# Shaping a nanobody against a DUF2218 domain-containing protein

The surface that this nanobody covers on its target, a DUF2218 domain-containing protein, is built mostly from helices, with a loop and a small part of a strand alongside. Arginines and histidines lie there among other polar and hydrophobic side chains.

Target sequence: MTRTTSTATVETDRPSRYGKQLVNHLGRHEGGEWSEESNSGWIVLGAGRTEVTCAEGALELRVDGDAGDMAGLEDVVGRHLVRFGAKDELVVRWVRADGTPGTEQGTAPTA

Starting nanobody: EVQVVESGGGLVQPGGSLRLSCAASGFTFDDGTRDFGWYRQAPGNQHERVAIIDWADYKLYPDSVKGRFTISRDNAKNTGYLQMNSLKSEDTAVYYCATFVYGEDGSVDEYWGQGTQVTVSS

Folding the sequences together gives this model.
């Protein structure tokens, strides 16, 4: 079982709004918590853990998980964020620590 | 105005199968996000979540039903399903469908059906 990391930086003028929305929604499944004090939060999805952090003009995402699960974890987190931020046409591009190509979620697919 | 109606409950022998349906209505497809959840309540117990499928296809089951129950949905029919296999007497309960509608402000509206009885008995 090999753990790895994938990160994405999502440019937005509203990082705290989307971050809070993401954490509160996905956190209802298996756990998560948003902190107004730190302007950050976390989400559990299976054996994976996602850290969500507001930065200046961006929302930063970090997924820690099993390498075999990483594409699925990226997809779940990214699809939810893109849907919440559809009006802002958010794009989520993942960069993996192991150097393999990360996935991308962006303009809602038609199929 | 969202309404949910469950169907497919009934009496079944141990080891048998049932498929529950959850028809949701009263909303538009545009901009809405919706999860389906299946819950059950036996007499004297609290509601137990037995399956969730969110609008982005994330699925979750507790250990008590994992491998035996399968949640699915048909977005064109706005219907969720619960396939229950290898049923046991302890699965006897009223099964409820719930749907959750998410607002842009982070609010969540919950809509519950009235339940369908599932009885597993010899």
């Amino acid at each position: 079982m090999t753990r790895t990391t994938s990160t994405a930086t999502v440019e937005t003028d509203r990082p705290s709004r989307y971050g809070k929305q993401l954490v509160n929604h996905l956190g209802r499944h298996e756990g998560g918590e948003w902190s107004e004090e730190s302007n950050s939060g976390w989400i559990v999805l299976g054996a994976g853990r996602t850290e969500v952090t507001c930065a200046e003009g961006a929302l930063e995402l970090r997924v820690d998980g099993d390498a075999g699960d990483m594409a699925g974890l990226e997809d779940v987190v990214g699809r939810h964020l893109v849907r919440f931020g559809a009006k802002d046409e958010l794009v989520v591009r993942w960069v993996r620590a192991d150097g393999t190509p990360g996935t991308e979620q962006g303009t809602a697919p038609t199929a | 105005e969202v309404q949910v109606v469950e169907s497919g409950g009934g009496l079944v022998q141990p080891g048998g199968s049932l498929r529950l349906s959850c028809a949701a209505s009263g909303f538009t497809f545009d901009d809405g996000t919706r999860d389906f959840g299946w819950y059950r309540q036996a007499p004297g117990n609290q509601h137990e979540r037995v399956a969730i499928i969110d609008w982005a296809d994330y699925k979750l089951y507790p250990d008590s039903v994992k491998g035996r129950f399968t949640i699915s949905r048909d977005n064109a029919k706005n219907t969720g399903y619960l396939q229950m296999n290898s049923l046991k007497s302890e699965d006897t309960a009223v099964y409820y469908c719930a749907t959750f509608v998410y607002g842009e402000d982070g609010s969540v509206d919950e809509y519950w059906g009235q339940g369908t009885q599932v009885t597993v008995s010899s």

Structures and outcomes alike are computed rather than measured, with effects on binding judged from predicted complexes. Residues are numbered sequentially along each chain, without an antibody numbering scheme. Each candidate makes substitutions in the best design so far, beginning with a nanobody that cannot be placed reliably on the target.

## CDR2 and the neighboring loops

The first candidate, A56L in CDR2, gives a predicted gain and is kept. The nanobody now takes a defined position, with L56 against target R79 and H80. Leucine probably reaches a surface that alanine is too short to cover.

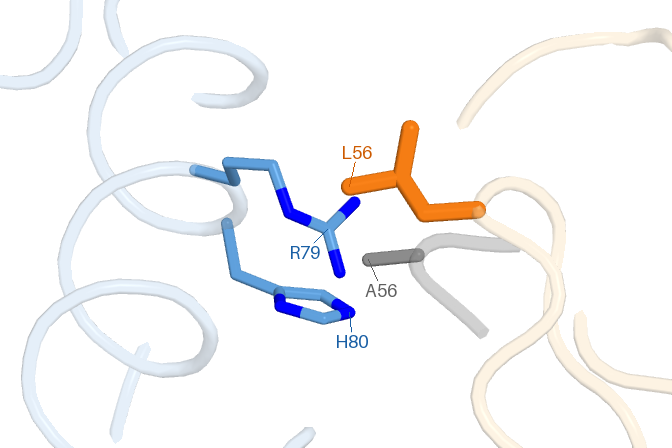
A56L beside target R79 and H80, with the old side chain in gray, the new one in orange and target residues in blue. These views use one predicted model apiece and draw its polar contacts as dashes; the text follows the consensus of the predictions, so the two can differ.

L56D, at the same position, brings a large predicted loss. The binder again has no reliable placement. Aspartate might seem a natural partner for target R79, but an arginine also offers a hydrocarbon stem, and nonpolar packing appears to matter more here. Leucine stays.

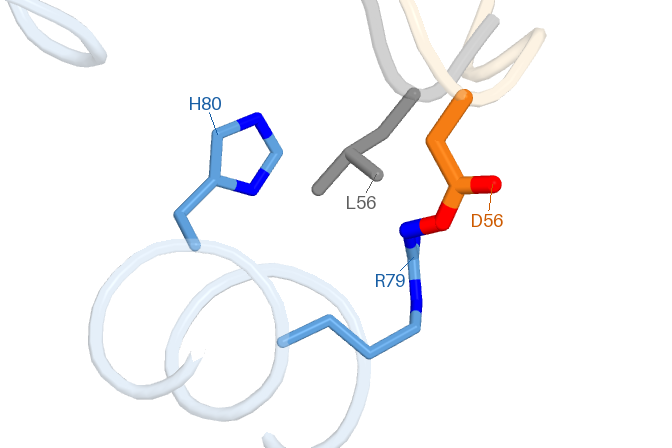
L56D with target R79 and H80.

The candidate combining R34V in CDR1 with Y102F in CDR3 is predicted to bind more tightly, and both substitutions are carried forward. Position 34 has no consistent target contact before or after. F102 keeps the tyrosine's packing against target H25 and R28 but leaves target N24, which also loses its hydrogen bond to the binder's G106 backbone. Binder D54 moves its hydrogen bond from target H25 to H29, and binder D35 settles against target H25. Neither substitution can be credited separately.

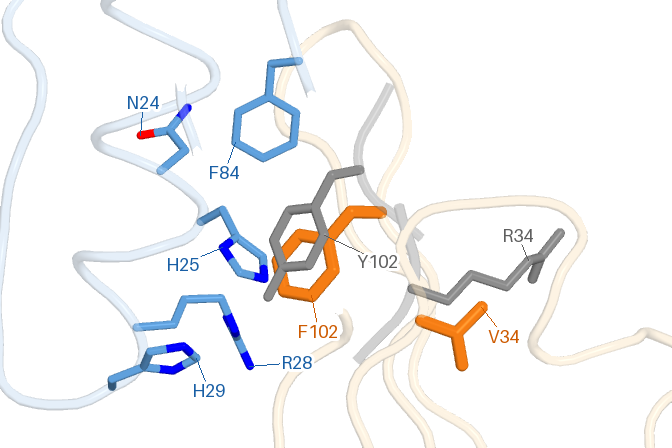
Y102F and R34V with target N24, H25, R28, H29 and F84.

With L56V, predicted affinity is much lower. In the best design so far, L56 lies against target R79, H80 and R83 and makes a backbone hydrogen bond to R79. Valine retains only the packing on R79 and H80. Being shorter and branched next to the backbone, it probably cannot fill the site as leucine does.

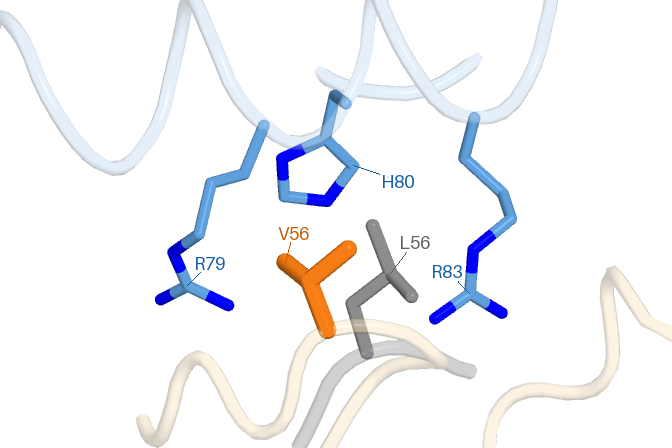
L56V with target R79, H80 and R83.

W55F, L56F and G103L together have a negative predicted effect. F55 keeps the tryptophan's contacts with target H80, R83 and F84 and adds H25, while L103, like glycine, only grazes target Q21. F56 packs where leucine does but lacks the backbone hydrogen bond to target R79. That missing bond may contribute, although the three substitutions cannot be separated. None is kept.

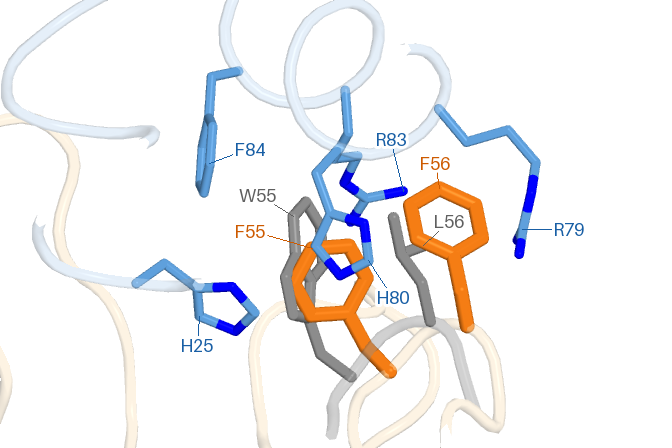
W55F and L56F with target H25, R79, H80, R83 and F84.

Pairing L56I with V108A is predicted to be very harmful. I56 picks up target V76 but gives up target R83 and the backbone bond to R79. Position 108 stays at the fringe of target R28. Isoleucine shares valine's branching and loses the same contacts, which suggests that shape matters at position 56, though V108A may also contribute.

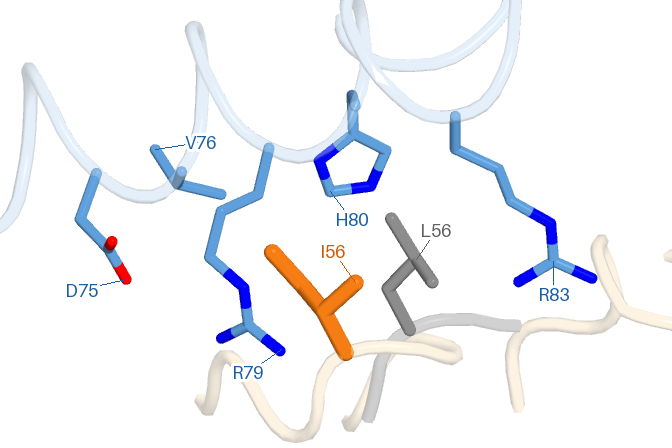
L56I with target D75, V76, R79, H80 and R83.

## Around the target's histidines and R28

D54T is predicted to be harmless but offers no advantage, so it is not kept. T54 preserves the hydrogen bond to target H80 and releases target H25 and H29, while binder Y58 leaves target H29 and E30. Other binder residues appear to compensate: T33 meets target H25, D35 hydrogen-bonds to target H29, and framework R49 forms a salt bridge with target E30.

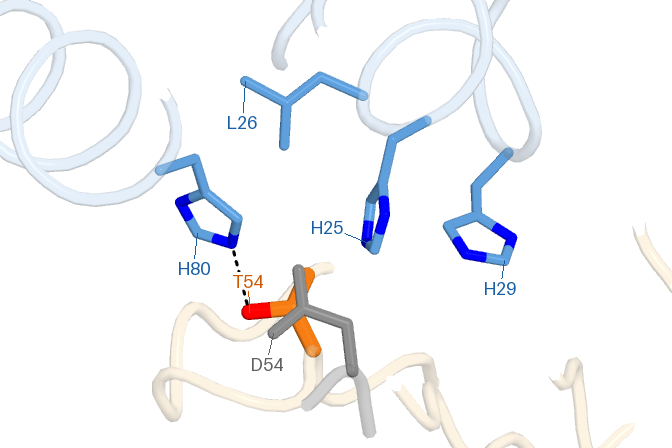
D54T with target H25, L26, H29 and H80.

L60I leaves predicted affinity about the same. Either isomer rests against target H29 and E30, so this CDR2 position seems less sensitive to branching than position 56. Binder V108 also packs against target R28, without evident benefit. Leucine is retained.

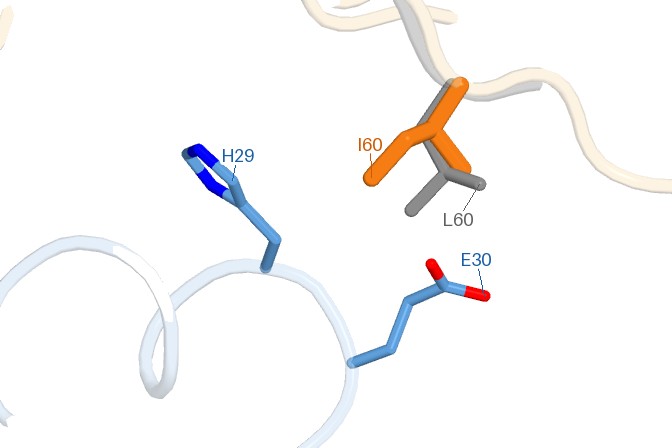
L60I with target H29 and E30.

Combining W55F with E104P gives a predicted gain, and this candidate becomes the best design so far. F55 again adds target H25 to its contacts with H80, R83 and F84, and binder D54 now packs against target H80. P104 gives up the glutamate's salt bridge to target R17 and only brushes R17 and Q21. The smaller ring may fit better, or proline may steady CDR3. In either case, the salt bridge is dispensable in this combination.

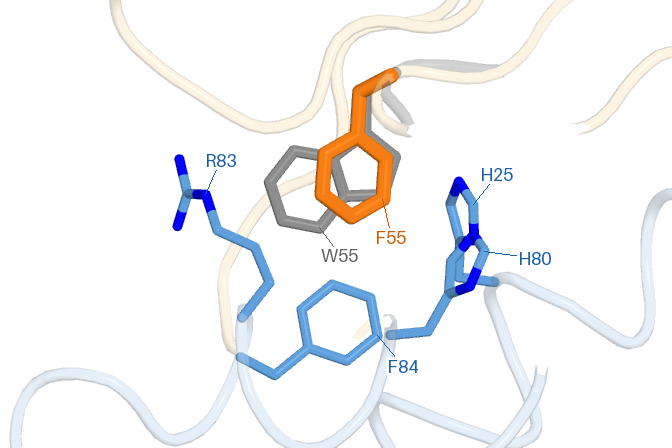
W55F with target H25, H80, R83 and F84.

The F100I candidate is predicted to bind more weakly and is set aside. In CDR3, I100 makes fuller contact with target R28 than phenylalanine does, yet binder L56 loses target R83. A closer local contact may thus come at a cost elsewhere.

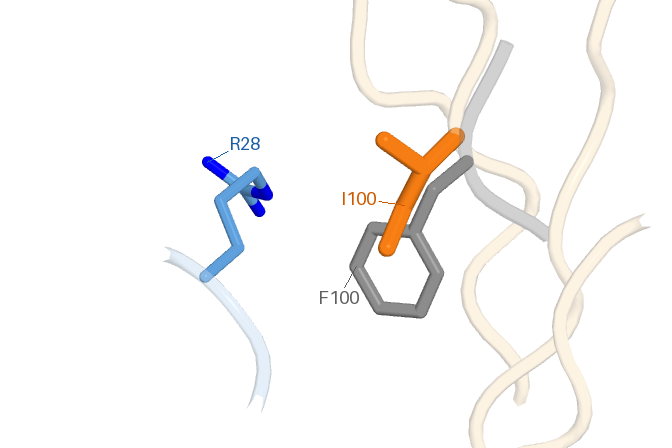
F100I with target R28.

When D54T accompanies F100I, the predicted effect is negative. T54 holds only its hydrogen bond to target H80, binder D35 bonds to target H29, and binder Y58 leaves target H29 and E30. I100 hardly reaches target R28 and H29. Given the earlier results for each substitution alone, F100I is the likelier cause.

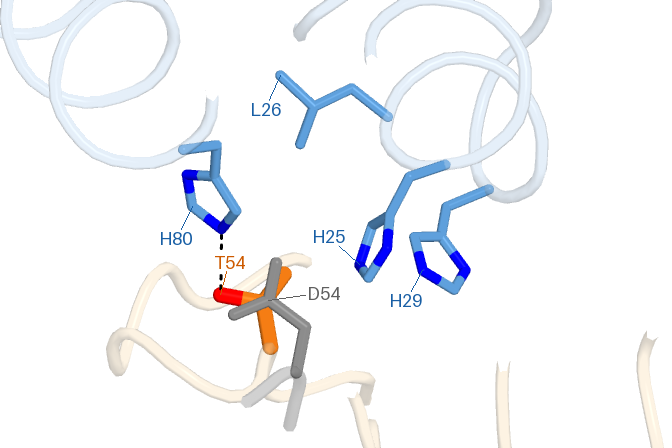
D54T in this pair, with target H25, L26, H29 and H80.

I52R in CDR2 produces a large predicted loss. Where isoleucine only skims target H29, arginine packs against it and forms a hydrogen bond, but also brings a positive charge close to target R28. Repulsion, perhaps with crowding, plausibly outweighs the new contacts.

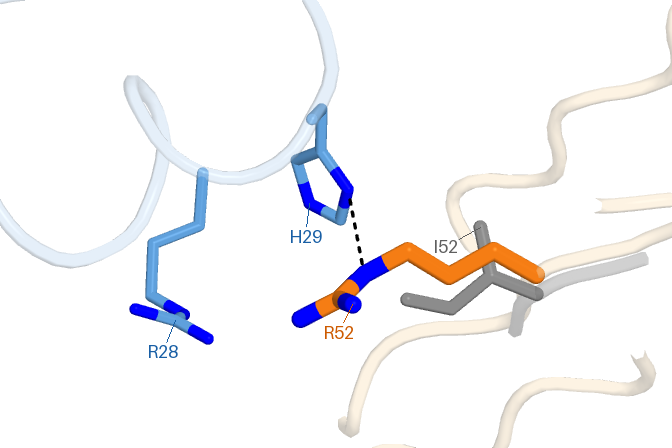
I52R with target R28 and H29.

## CDR1, CDR3 and the rim of the interface

F29S in CDR1 makes essentially no predicted difference and is not adopted. Neither side chain contacts the target consistently, which fits a position outside the interface.

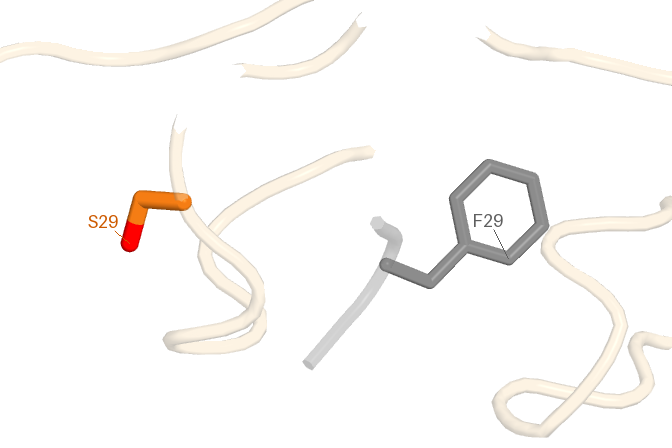
F29S, with the old binder laid onto the new pose and no target residue near enough to draw.

Together, D54T, V108S and E110D are predicted to be helpful, and all three are carried forward. T54 both hydrogen-bonds to and packs against target H80. S108 largely withdraws from target R28, while D110 maintains the salt bridge to it. The rearrangement seen with D54T alone returns: binder T33, D35 and R49 engage target H25, H29 and E30, respectively. Binder Y58 leaves target H29, E30 and L45. Since D54T alone is neutral in an earlier design, the gain may depend on its partners or on the combination.

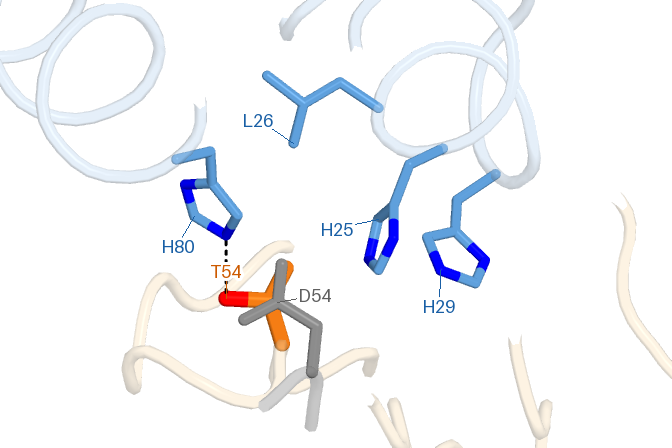
D54T in this triple substitution, with target H25, L26, H29 and H80.

For D35L with P104H, predicted affinity is far lower. L35 packs against target H25 and R28 but cannot reproduce the aspartate's hydrogen bonds to target H25 and H29. The salt bridge from binder R49 to target E30 also disappears, and H104 makes only glancing contact with target R17. Removing a polar partner of the histidines is a plausible cause, though it is not tested alone.

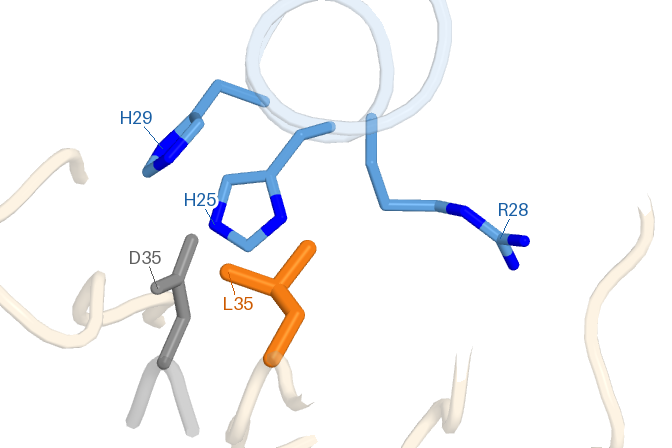
D35L with target H25, R28 and H29.

G103R with P104Y is predicted to be neutral, and the best design so far stands. Despite their bulk, R103 only grazes target Q21, and Y104 remains at the edge of target R17 and Q21. This stretch of CDR3 appears to have room to spare.

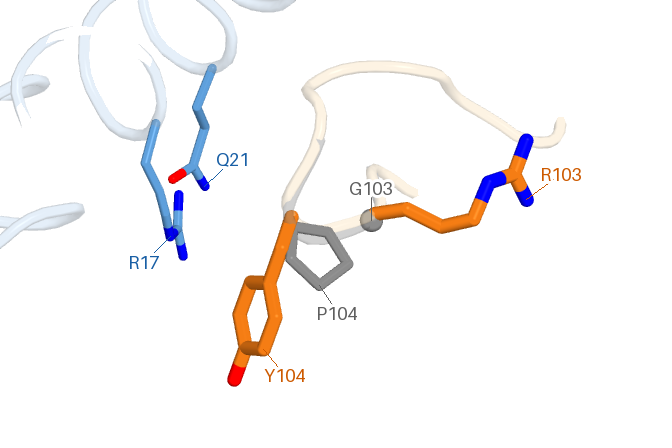
P104Y and G103R with target R17 and Q21.

The candidate carrying Y58D, F100T and S107T is predicted to bind much more weakly. D58 stays against target V76 and gains a salt bridge to target R79, but sits near the like charge of target D75. T100 loses the phenylalanine's packing on target R28 and H29, and position 107 still has no lasting contact. The backbone bond between binder D105 and target N24 is lost too. Both repulsion and lost aromatic packing may contribute.

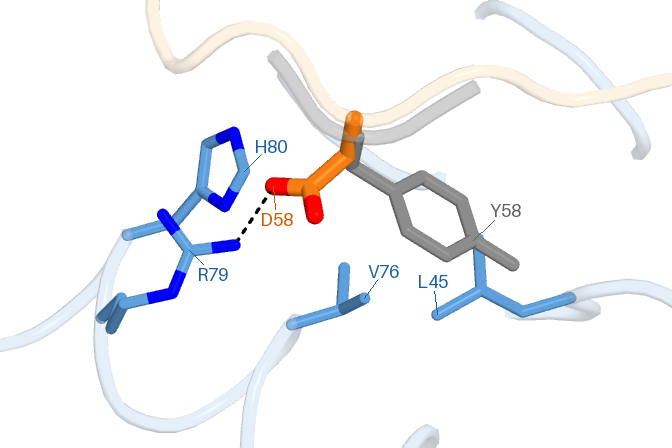
Y58D with target L45, V76, R79 and H80.

I52N, P104Y and G106F have a strongly negative predicted effect and are discarded. N52 still lies against target H29, but the binder shifts: Y104 reaches target R83 and A86, and F106 meets target R17. Binder T54 loses its hydrogen bond to target H80, and binder T33 and F55 leave target H25. The new contacts apparently do not repay this disruption, which cannot be assigned to one substitution.

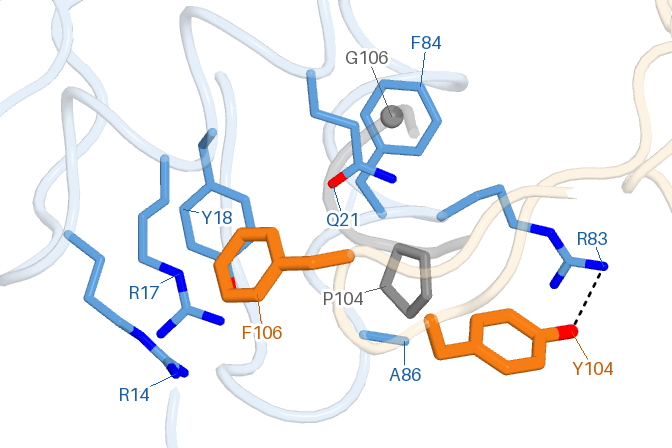
P104Y and G106F, with the old binder laid onto the new pose, beside target residues including R17, Q21, R83 and A86.

## The interface as a whole

The best design overall carries R34V, D54T, W55F, A56L, Y102F, E104P, V108S and E110D. It shows a large predicted gain over the start, and its interface is modelled with confidence.

Final nanobody: EVQVVESGGGLVQPGGSLRLSCAASGFTFDDGTVDFGWYRQAPGNQHERVAIITFLDYKLYPDSVKGRFTISRDNAKNTGYLQMNSLKSEDTAVYYCATFVFGPDGSSDDYWGQGTQVTVSS

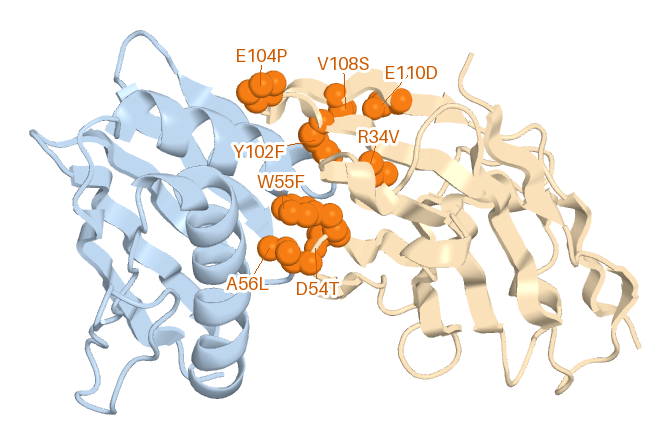
The final complex, with the target in pale blue, the binder in pale orange and side chains that differ from the start as orange spheres.

The predictions favor hydrophobic packing from CDR2, with leucine at binder position 56 against target R79, H80 and R83, and an aromatic ring at 55 against target H25, H80, R83 and F84. In CDR3, they favor phenylalanines at 100 and 102 around target R28, with an acidic residue at 110 to pair with its charge. Polar binder residues complete the interface: D35 bonds to target H25 and H29, T54 to target H80, and R49 to target E30. Binder positions 29, 60, 103 and 104 tolerate some variation.

The predictions disfavor small, charged or β-branched residues at binder position 56, arginine at 52, and loss of the ring at 100. With less certainty, because these substitutions come in groups, they also argue against leucine at 35, an acid at 58 near target D75, and added CDR3 bulk that accompanies a shift in the binder's position.